# Reading a nanobody interface on a PAAR domain protein

A phenylalanine on a loop of the target sits among side chains from all three CDRs of the starting nanobody. The target is a PAAR domain-containing protein from Gammaproteobacteria, possibly one domain of a longer chain, and the binder is a VHH of 125 residues. All structures and binding changes here are computed, and none has been checked by measurement.

Target sequence: MPALTCLGDATTHGGKVISATSTMYVEGVQVALVGDSVSCPLHGSNHIQQGDPTVFDNGVQVVVHDCVCECGCKVISFRNEMVD

Starting nanobody: QVQLVESGGGSVQAGGSLRLSCAASGRTDSIYFMAWFRQAPGKERENVAVIRWSGGRTYYAESVKGRFTISRDNAKNTVYLQMNSLKPEDTAVYYCAADTSYSNSPIFAEEYGYWGQGTQVTVSS

The predicted pose of the binder on its target:
Amino acid sequence: MPALTCLGDATTHGGKVISATSTMYVEGVQVALVGDSVSCPLHGSNHIQQGDPTVFDNGVQVVVHDCVCECGCKVISFRNEMVD
Amino acid sequence: QVQLVESGGGSVQAGGSLRLSCAASGRTDSIYFMAWFRQAPGKERENVAVIRWSGGRTYYAESVKGRFTISRDNAKNTVYLQMNSLKPEDTAVYYCAADTSYSNSPIFAEEYGYWGQGTQVTVSS
Repeated sequence: MPALTCLGDATTHGGKVISATSTMYVEGVQVALVGDSVSCPLHGSNHIQQGDPTVFDNGVQVVVHDCVCECGCKVISFRNEMVD
Repeated sequence: QVQLVESGGGSVQAGGSLRLSCAASGRTDSIYFMAWFRQAPGKERENVAVIRWSGGRTYYAESVKGRFTISRDNAKNTVYLQMNSLKPEDTAVYYCAADTSYSNSPIFAEEYGYWGQGTQVTVSS
């Protein structure tokens, strides 16, 4: 399972996830949903377009590593929900 | 508090391989991420690869995906960078870095508090 995307995670264009609106938390950090915002030094603030097709929070897909944003960048996530 | 020592750099012809090592000492139980960065002459330092210390999750810069592998040996507190199919564009000083703050953005150099001295990698055509 890919890592869950959380508030503050980086993007491939040098931005960060700047909003997270889910009811889910990983290690105390809120998980992002499709439609949450990212900053982007190249393209300005925009939104995450892609989520995991199998994981939903109140009907909205949860964002995971490598999901694409409107500007073409991808989120970079390291947090797992899985227990070691 | 954390000391990092890189080794394994050198010269190789294009298409060759090298394996870099980064030995960590000191308060290594506080490390959350280890990473490799590189800096070519006249260029800015760039992330090459990141490994999460717990669980082993990895990230690679697009330019090295499929060619480089970051790994670790917990018993030795050592991180490796296996570099295959080397290109002249890979010529740079390679730096090991450690993060003890549990950064949300461990691909950025400014998030790392501890750095090695660097090891030169030169790839000739």

Numbering runs sequentially along each chain and follows no antibody scheme. Each round makes substitutions in the parent, the best design so far, and is judged against it.

## Target F78 and the neighbouring strands

Round 1. What does R52->G do in CDR2? Binder R52 forms a salt bridge with target E27 and a hydrogen bond to the backbone of target F78, the loop phenylalanine.

Result: Predicted affinity is lower, and the parent stays. The variant has no reliable pose. Glycine has no side chain to supply either contact, which probably explains the loss.

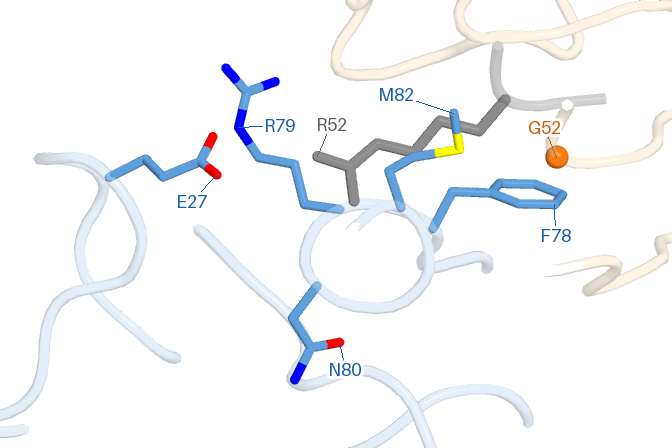
R52->G is shown near target E27, F78 and R79, with the old side chain gray, the new residue orange and target residues blue. Dashes in these pictures mark polar contacts in a single prediction; the text counts only contacts that most of the models share.

Round 2. How does CDR3 respond to S105->I with E111->T? Binder S105 hydrogen-bonds to the backbone of target G8, while binder E111 only grazes target K16.

Result: The modelled interface deteriorates, and the pair is dropped. No dependable placement emerges. Isoleucine lacks serine's hydroxyl, and threonine removes a negative charge near a lysine, so either could be responsible.

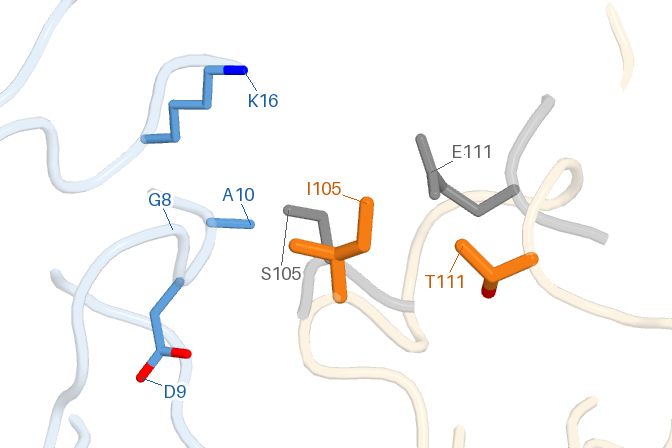
S105->I and E111->T are shown with target G8, D9, A10 and K16.

Round 3. What follows from F33->Y in CDR1? Binder F33 rests against target F78.

Result: The substitution is predicted to be deleterious and is not kept. The binder's position becomes uncertain. Tyrosine adds only a hydroxyl, which may be hard to accommodate in this nonpolar contact.

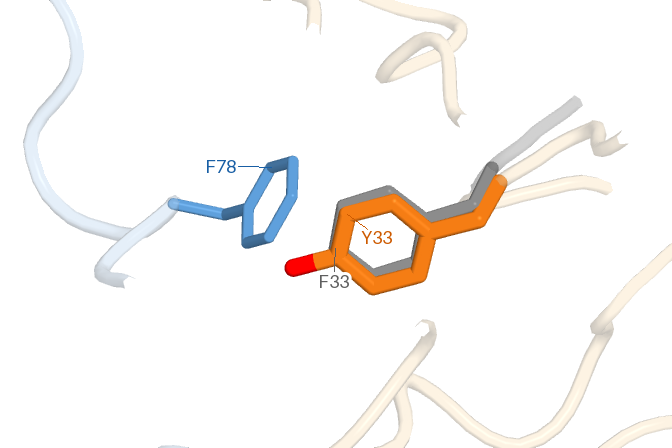
F33->Y is shown beside target F78.

Round 4. What happens when F33->Y is combined with I107->V? Binder F33 contacts target F78, and binder I107 in CDR3 lies against target A10 and I76.

Result: Predicted affinity decreases, leaving the parent in place. This variant also lacks a trustworthy pose. The shorter valine might pack less fully, but F33->Y is unfavorable alone, so the effect of I107->V remains unknown.

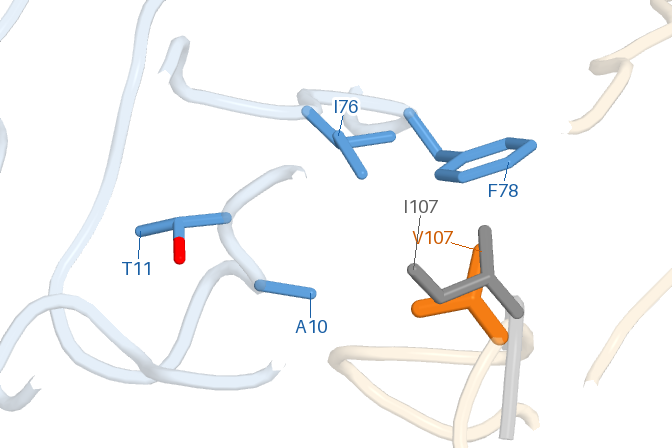
I107->V is shown with target A10, T11, I76 and F78.

Round 5. What is the effect of T58->L in CDR2? Binder T58 makes only marginal contact with target F78.

Result: The predicted effect is negative, and threonine stays. No pose is well supported, and the contacts do not explain why. One possibility is that the β-branched threonine helps position its neighbours, binder R57 and Y59, which both touch target F78.

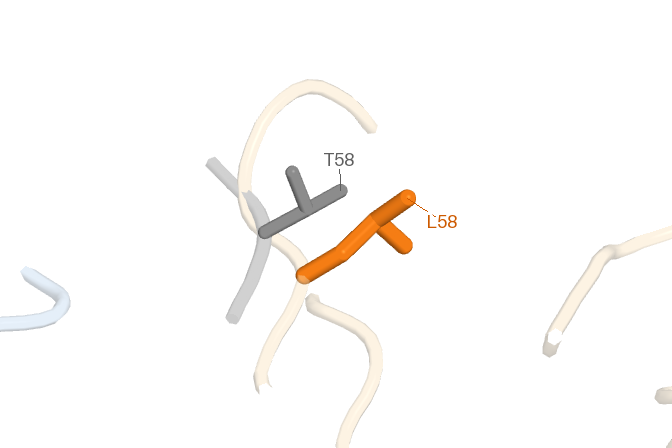
T58->L is shown with no target residue close enough to be drawn.

## CDR3 along the target's strands

Round 6. What does F108->Y change? Binder F108 lies against target A10 and G14.

Result: The modelled interface improves, and this design becomes the parent. Y108 keeps those contacts, reaches target K16 and hydrogen-bonds to the backbone of target G14 and G15. Glycines leave the backbone accessible, which plausibly suits a ring tipped with a hydroxyl.

Nearby contacts shift too. Binder E111 forms a salt bridge with target K16, and binder I107 now touches target F78. Binder S105 trades its hydrogen bond to target G8 for packing against target A10. The gain may therefore come partly from how the whole loop settles.

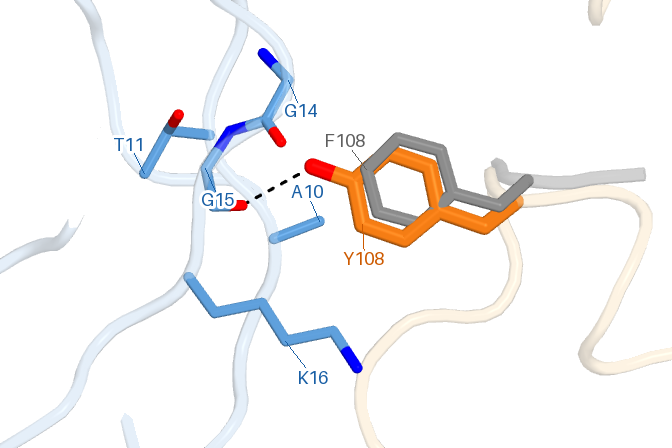
F108->Y is shown with target A10, G14, G15 and K16.

Round 7. How does Y108->S fare? Binder Y108 covers target A10, G14 and K16 and bonds to the backbone of G14 and G15.

Result: Predicted affinity is much lower, so Y108 is retained. The variant cannot be placed reliably. Serine still has a hydroxyl, but it probably neither reaches the same backbone nor replaces the ring's broad packing surface.

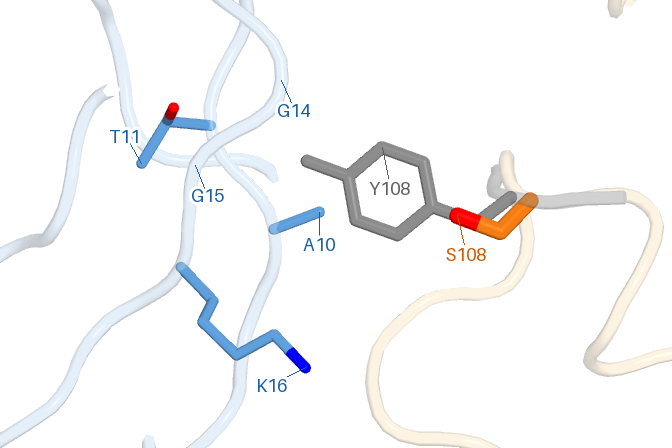
Y108->S is shown with target A10, G14, G15 and K16.

Round 8. What comes of N104->Y? Binder N104 sits against target G8 and hydrogen-bonds to target R79 and the backbone of target L7.

Result: The modelled interface deteriorates sharply, and the parent is unchanged. There is no credible pose to inspect. Asparagine lies close to the target's backbone here, and a tyrosine ring is likely too large for the space.

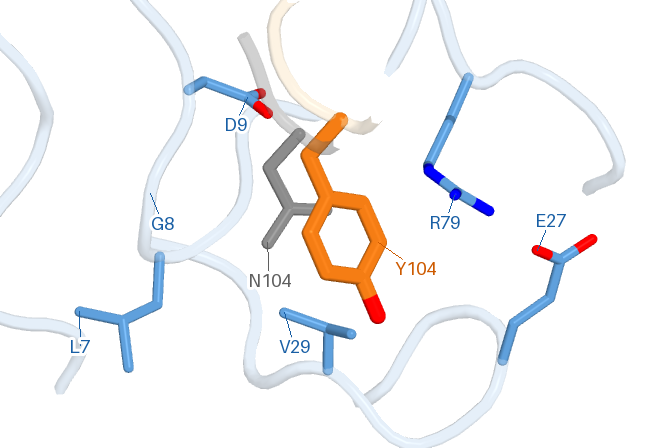
N104->Y is shown with target L7, G8, D9 and R79.

Round 9. What do N104->S and G113->A do together? Binder N104 contacts target L7, G8 and R79, whereas binder G113, also in CDR3, has no persistent target contact.

Result: Predicted affinity increases, and both substitutions pass into the new parent. S104 keeps the packing on target G8 and the hydrogen bond to R79, but loses the bond to L7. The backbone of binder Y102 gains a hydrogen bond to target R79, while A113 makes no lasting contact.

The smaller serine may let the loop sit more comfortably, or alanine may restrict its flexibility. Neither substitution is tested alone, so the credit belongs to the pair.

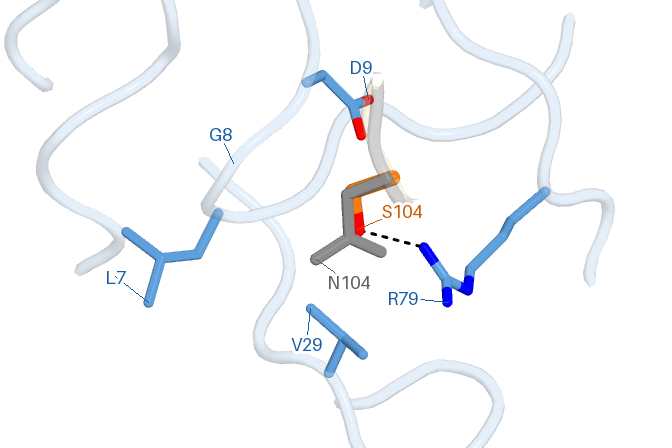
N104->S is shown with target L7, G8, D9 and R79.

Round 10. What is the effect of Y59->W with S104->R? Binder Y59 in CDR2 lies against target I76 and F78, and binder S104 touches target G8 and bonds to R79.

Result: The pair is predicted to be strongly deleterious and is discarded. The binding pose is unresolved. Tryptophan may crowd the hydrophobic patch, and arginine brings bulk and positive charge toward target R79. This round cannot separate those effects.

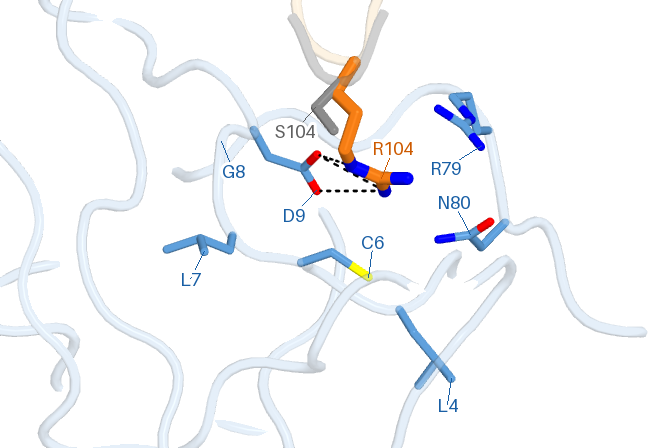
S104->R is shown with target L7, G8, D9 and R79.

Round 11. What happens with the reversal Y108->F? Binder Y108 packs against target A10, G14 and K16, with hydrogen bonds to the backbone of G14 and G15.

Result: The substitution is predicted to be about neutral, and the parent keeps Y108. F108 loses the hydrogen bonds but preserves all the packing, including that on target K16. Together with the serine result, this suggests that the ring matters most. The advantage of tyrosine in round 6 may depend on the rest of the loop, which has since changed.

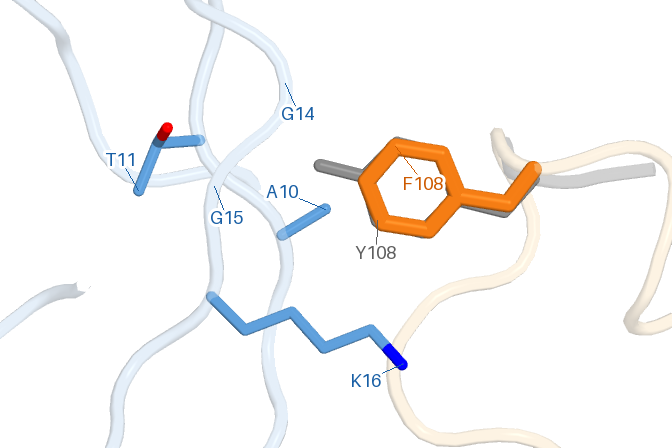
Y108->F is shown with target A10, G14, G15 and K16.

## The region around target E27 and R79

Round 12. How does R52->Y fare? In the current parent, binder R52 hydrogen-bonds to the backbone of target F78, although its salt bridge with E27 is not seen.

Result: The predicted effect is strongly negative, and arginine stays. No convincing pose is found. Since both glycine and tyrosine do worse here, the position probably needs arginine's flexible reach and hydrogen-bond donors, and perhaps its charge near target E27.

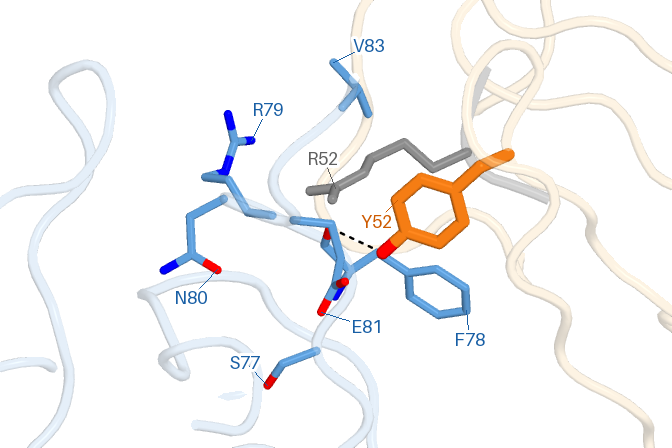
R52->Y is shown with target S77, F78, R79 and N80.

Round 13. What follows from Y59->S with Y102->R? Binder Y59 contacts target I76 and F78. Binder Y102 in CDR3 lies against target E27 and R79, hydrogen-bonding to E27 and, through its own backbone, to R79.

Result: Predicted affinity decreases greatly, and neither substitution is kept. The variant has no dependable pose. Serine would remove the ring from a hydrophobic patch, while arginine could be repelled by target R79 despite the nearby E27. Either or both may account for the loss.

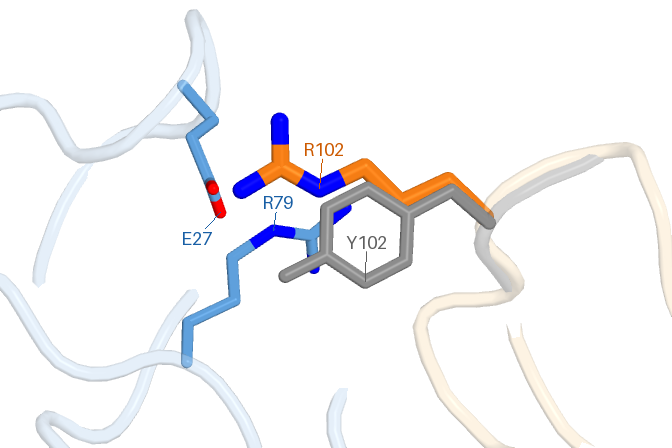
Y102->R is shown with target E27 and R79, with the variant laid onto the parent's pose.

Round 14. What does Y102->N do? Binder Y102 packs against target E27 and R79 and shares hydrogen bonds with both.

Result: Predicted affinity is much higher, and this design becomes the parent. N102 gives up the ring's packing but keeps the hydrogen bond to target E27 and the backbone bond to R79. Contacts seen in the starting design also return: binder R52 forms a salt bridge with target E27, binder R57 bonds to target N80, and binder S104 bonds to the backbone of target L7, as N104 did.

A compact, neutral amide probably serves this charged patch while leaving its neighbours room to make their own contacts.

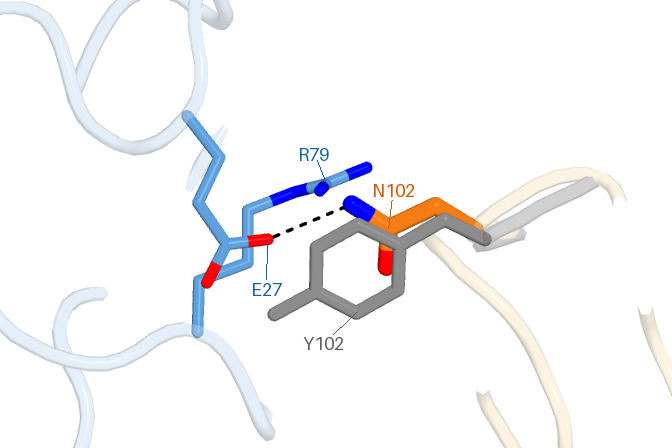
Y102->N is shown with target E27 and R79.

## CDR3 contacts from target L7 to K16

Round 15. What does S104->R do on its own? Binder S104 rests on target G8 and hydrogen-bonds to target R79 and the backbone of L7.

Result: The modelled interface deteriorates markedly, so serine remains. R104 packs against target C6, G8, D9 and R79 and forms a salt bridge with D9, but it loses serine's hydrogen bonds and places its positive charge close to R79.

Binder N102 and the backbone of binder S103 gain bonds to target R79, and binder S105 bonds to the backbone of target G8. However, S105 leaves target A10, and the salt bridge between binder E111 and target K16 disappears. Repulsion and a disturbed loop appear to outweigh the new contacts. Because uncharged tyrosine also does poorly here, size is probably part of the problem.

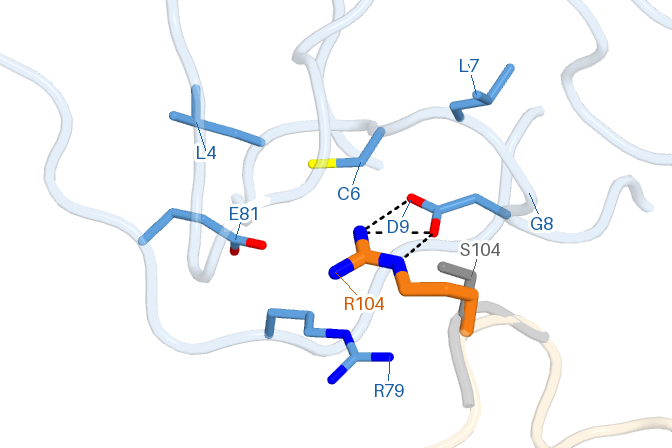
S104->R is shown with target C6, G8, D9 and R79.

Round 16. How does Y108->S fare in the present parent? Binder Y108 lies against target A10, G14 and K16, and now bonds to the backbone of T11 as well as G14 and G15.

Result: Predicted affinity is far lower, and tyrosine is kept. Once more the variant has no reliable pose. The changes elsewhere in CDR3 apparently cannot make up for the missing ring.

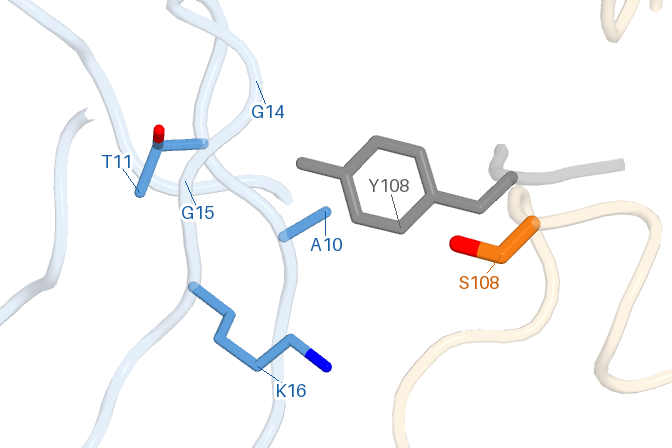
Y108->S is shown with target A10, T11, G14, G15 and K16.

## What this target wants from a binder

The best design comes from round 14 and carries Y102->N, N104->S, F108->Y and G113->A, all in CDR3. Its predicted affinity is much higher than that of the starting nanobody, and its interface is modelled with confidence.

Final nanobody: QVQLVESGGGSVQAGGSLRLSCAASGRTDSIYFMAWFRQAPGKERENVAVIRWSGGRTYYAESVKGRFTISRDNAKNTVYLQMNSLKPEDTAVYYCAADTSNSSSPIYAEEYAYWGQGTQVTVSS

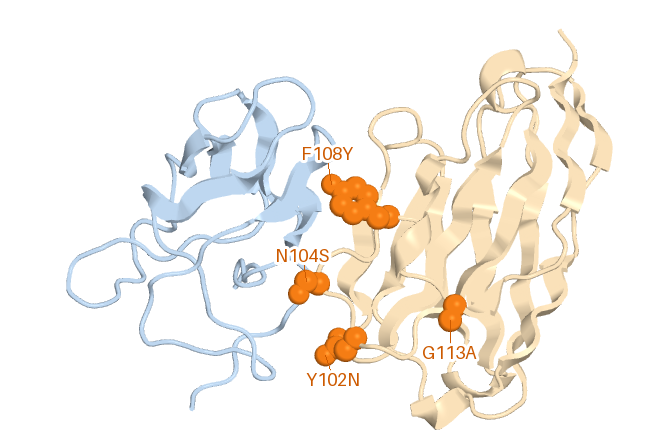
The final complex is shown with the target pale blue, the binder pale orange and the side chains that differ from the start as orange spheres.

The predictions favor hydrophobic packing around target F78, supplied by binder F33, V50, Y59, P106, I107 and the long side chain of R57. Y59 and I107 also cover target I76. Phenylalanine is preferred to tyrosine at binder position 33, and threonine to leucine at 58. Positions 59 and 107 change only in pairs that fare worse, so their individual tolerances remain uncertain.

Around target E27 and R79, the predictions favor arginine at binder position 52, a compact neutral amide at 102 and a small polar side chain at 104, where serine is adopted together with A113. Along target A10 to K16, they favor an aromatic ring at binder position 108. Tyrosine adds backbone hydrogen bonds there, though phenylalanine does about as well in one parent. Binder S105 and E111 complete this edge at target A10 and K16.

The predictions weigh against replacing binder R52, shrinking position 108 to serine, or putting a bulky side chain at 104, including an arginine that gains a salt bridge but sits next to target R79.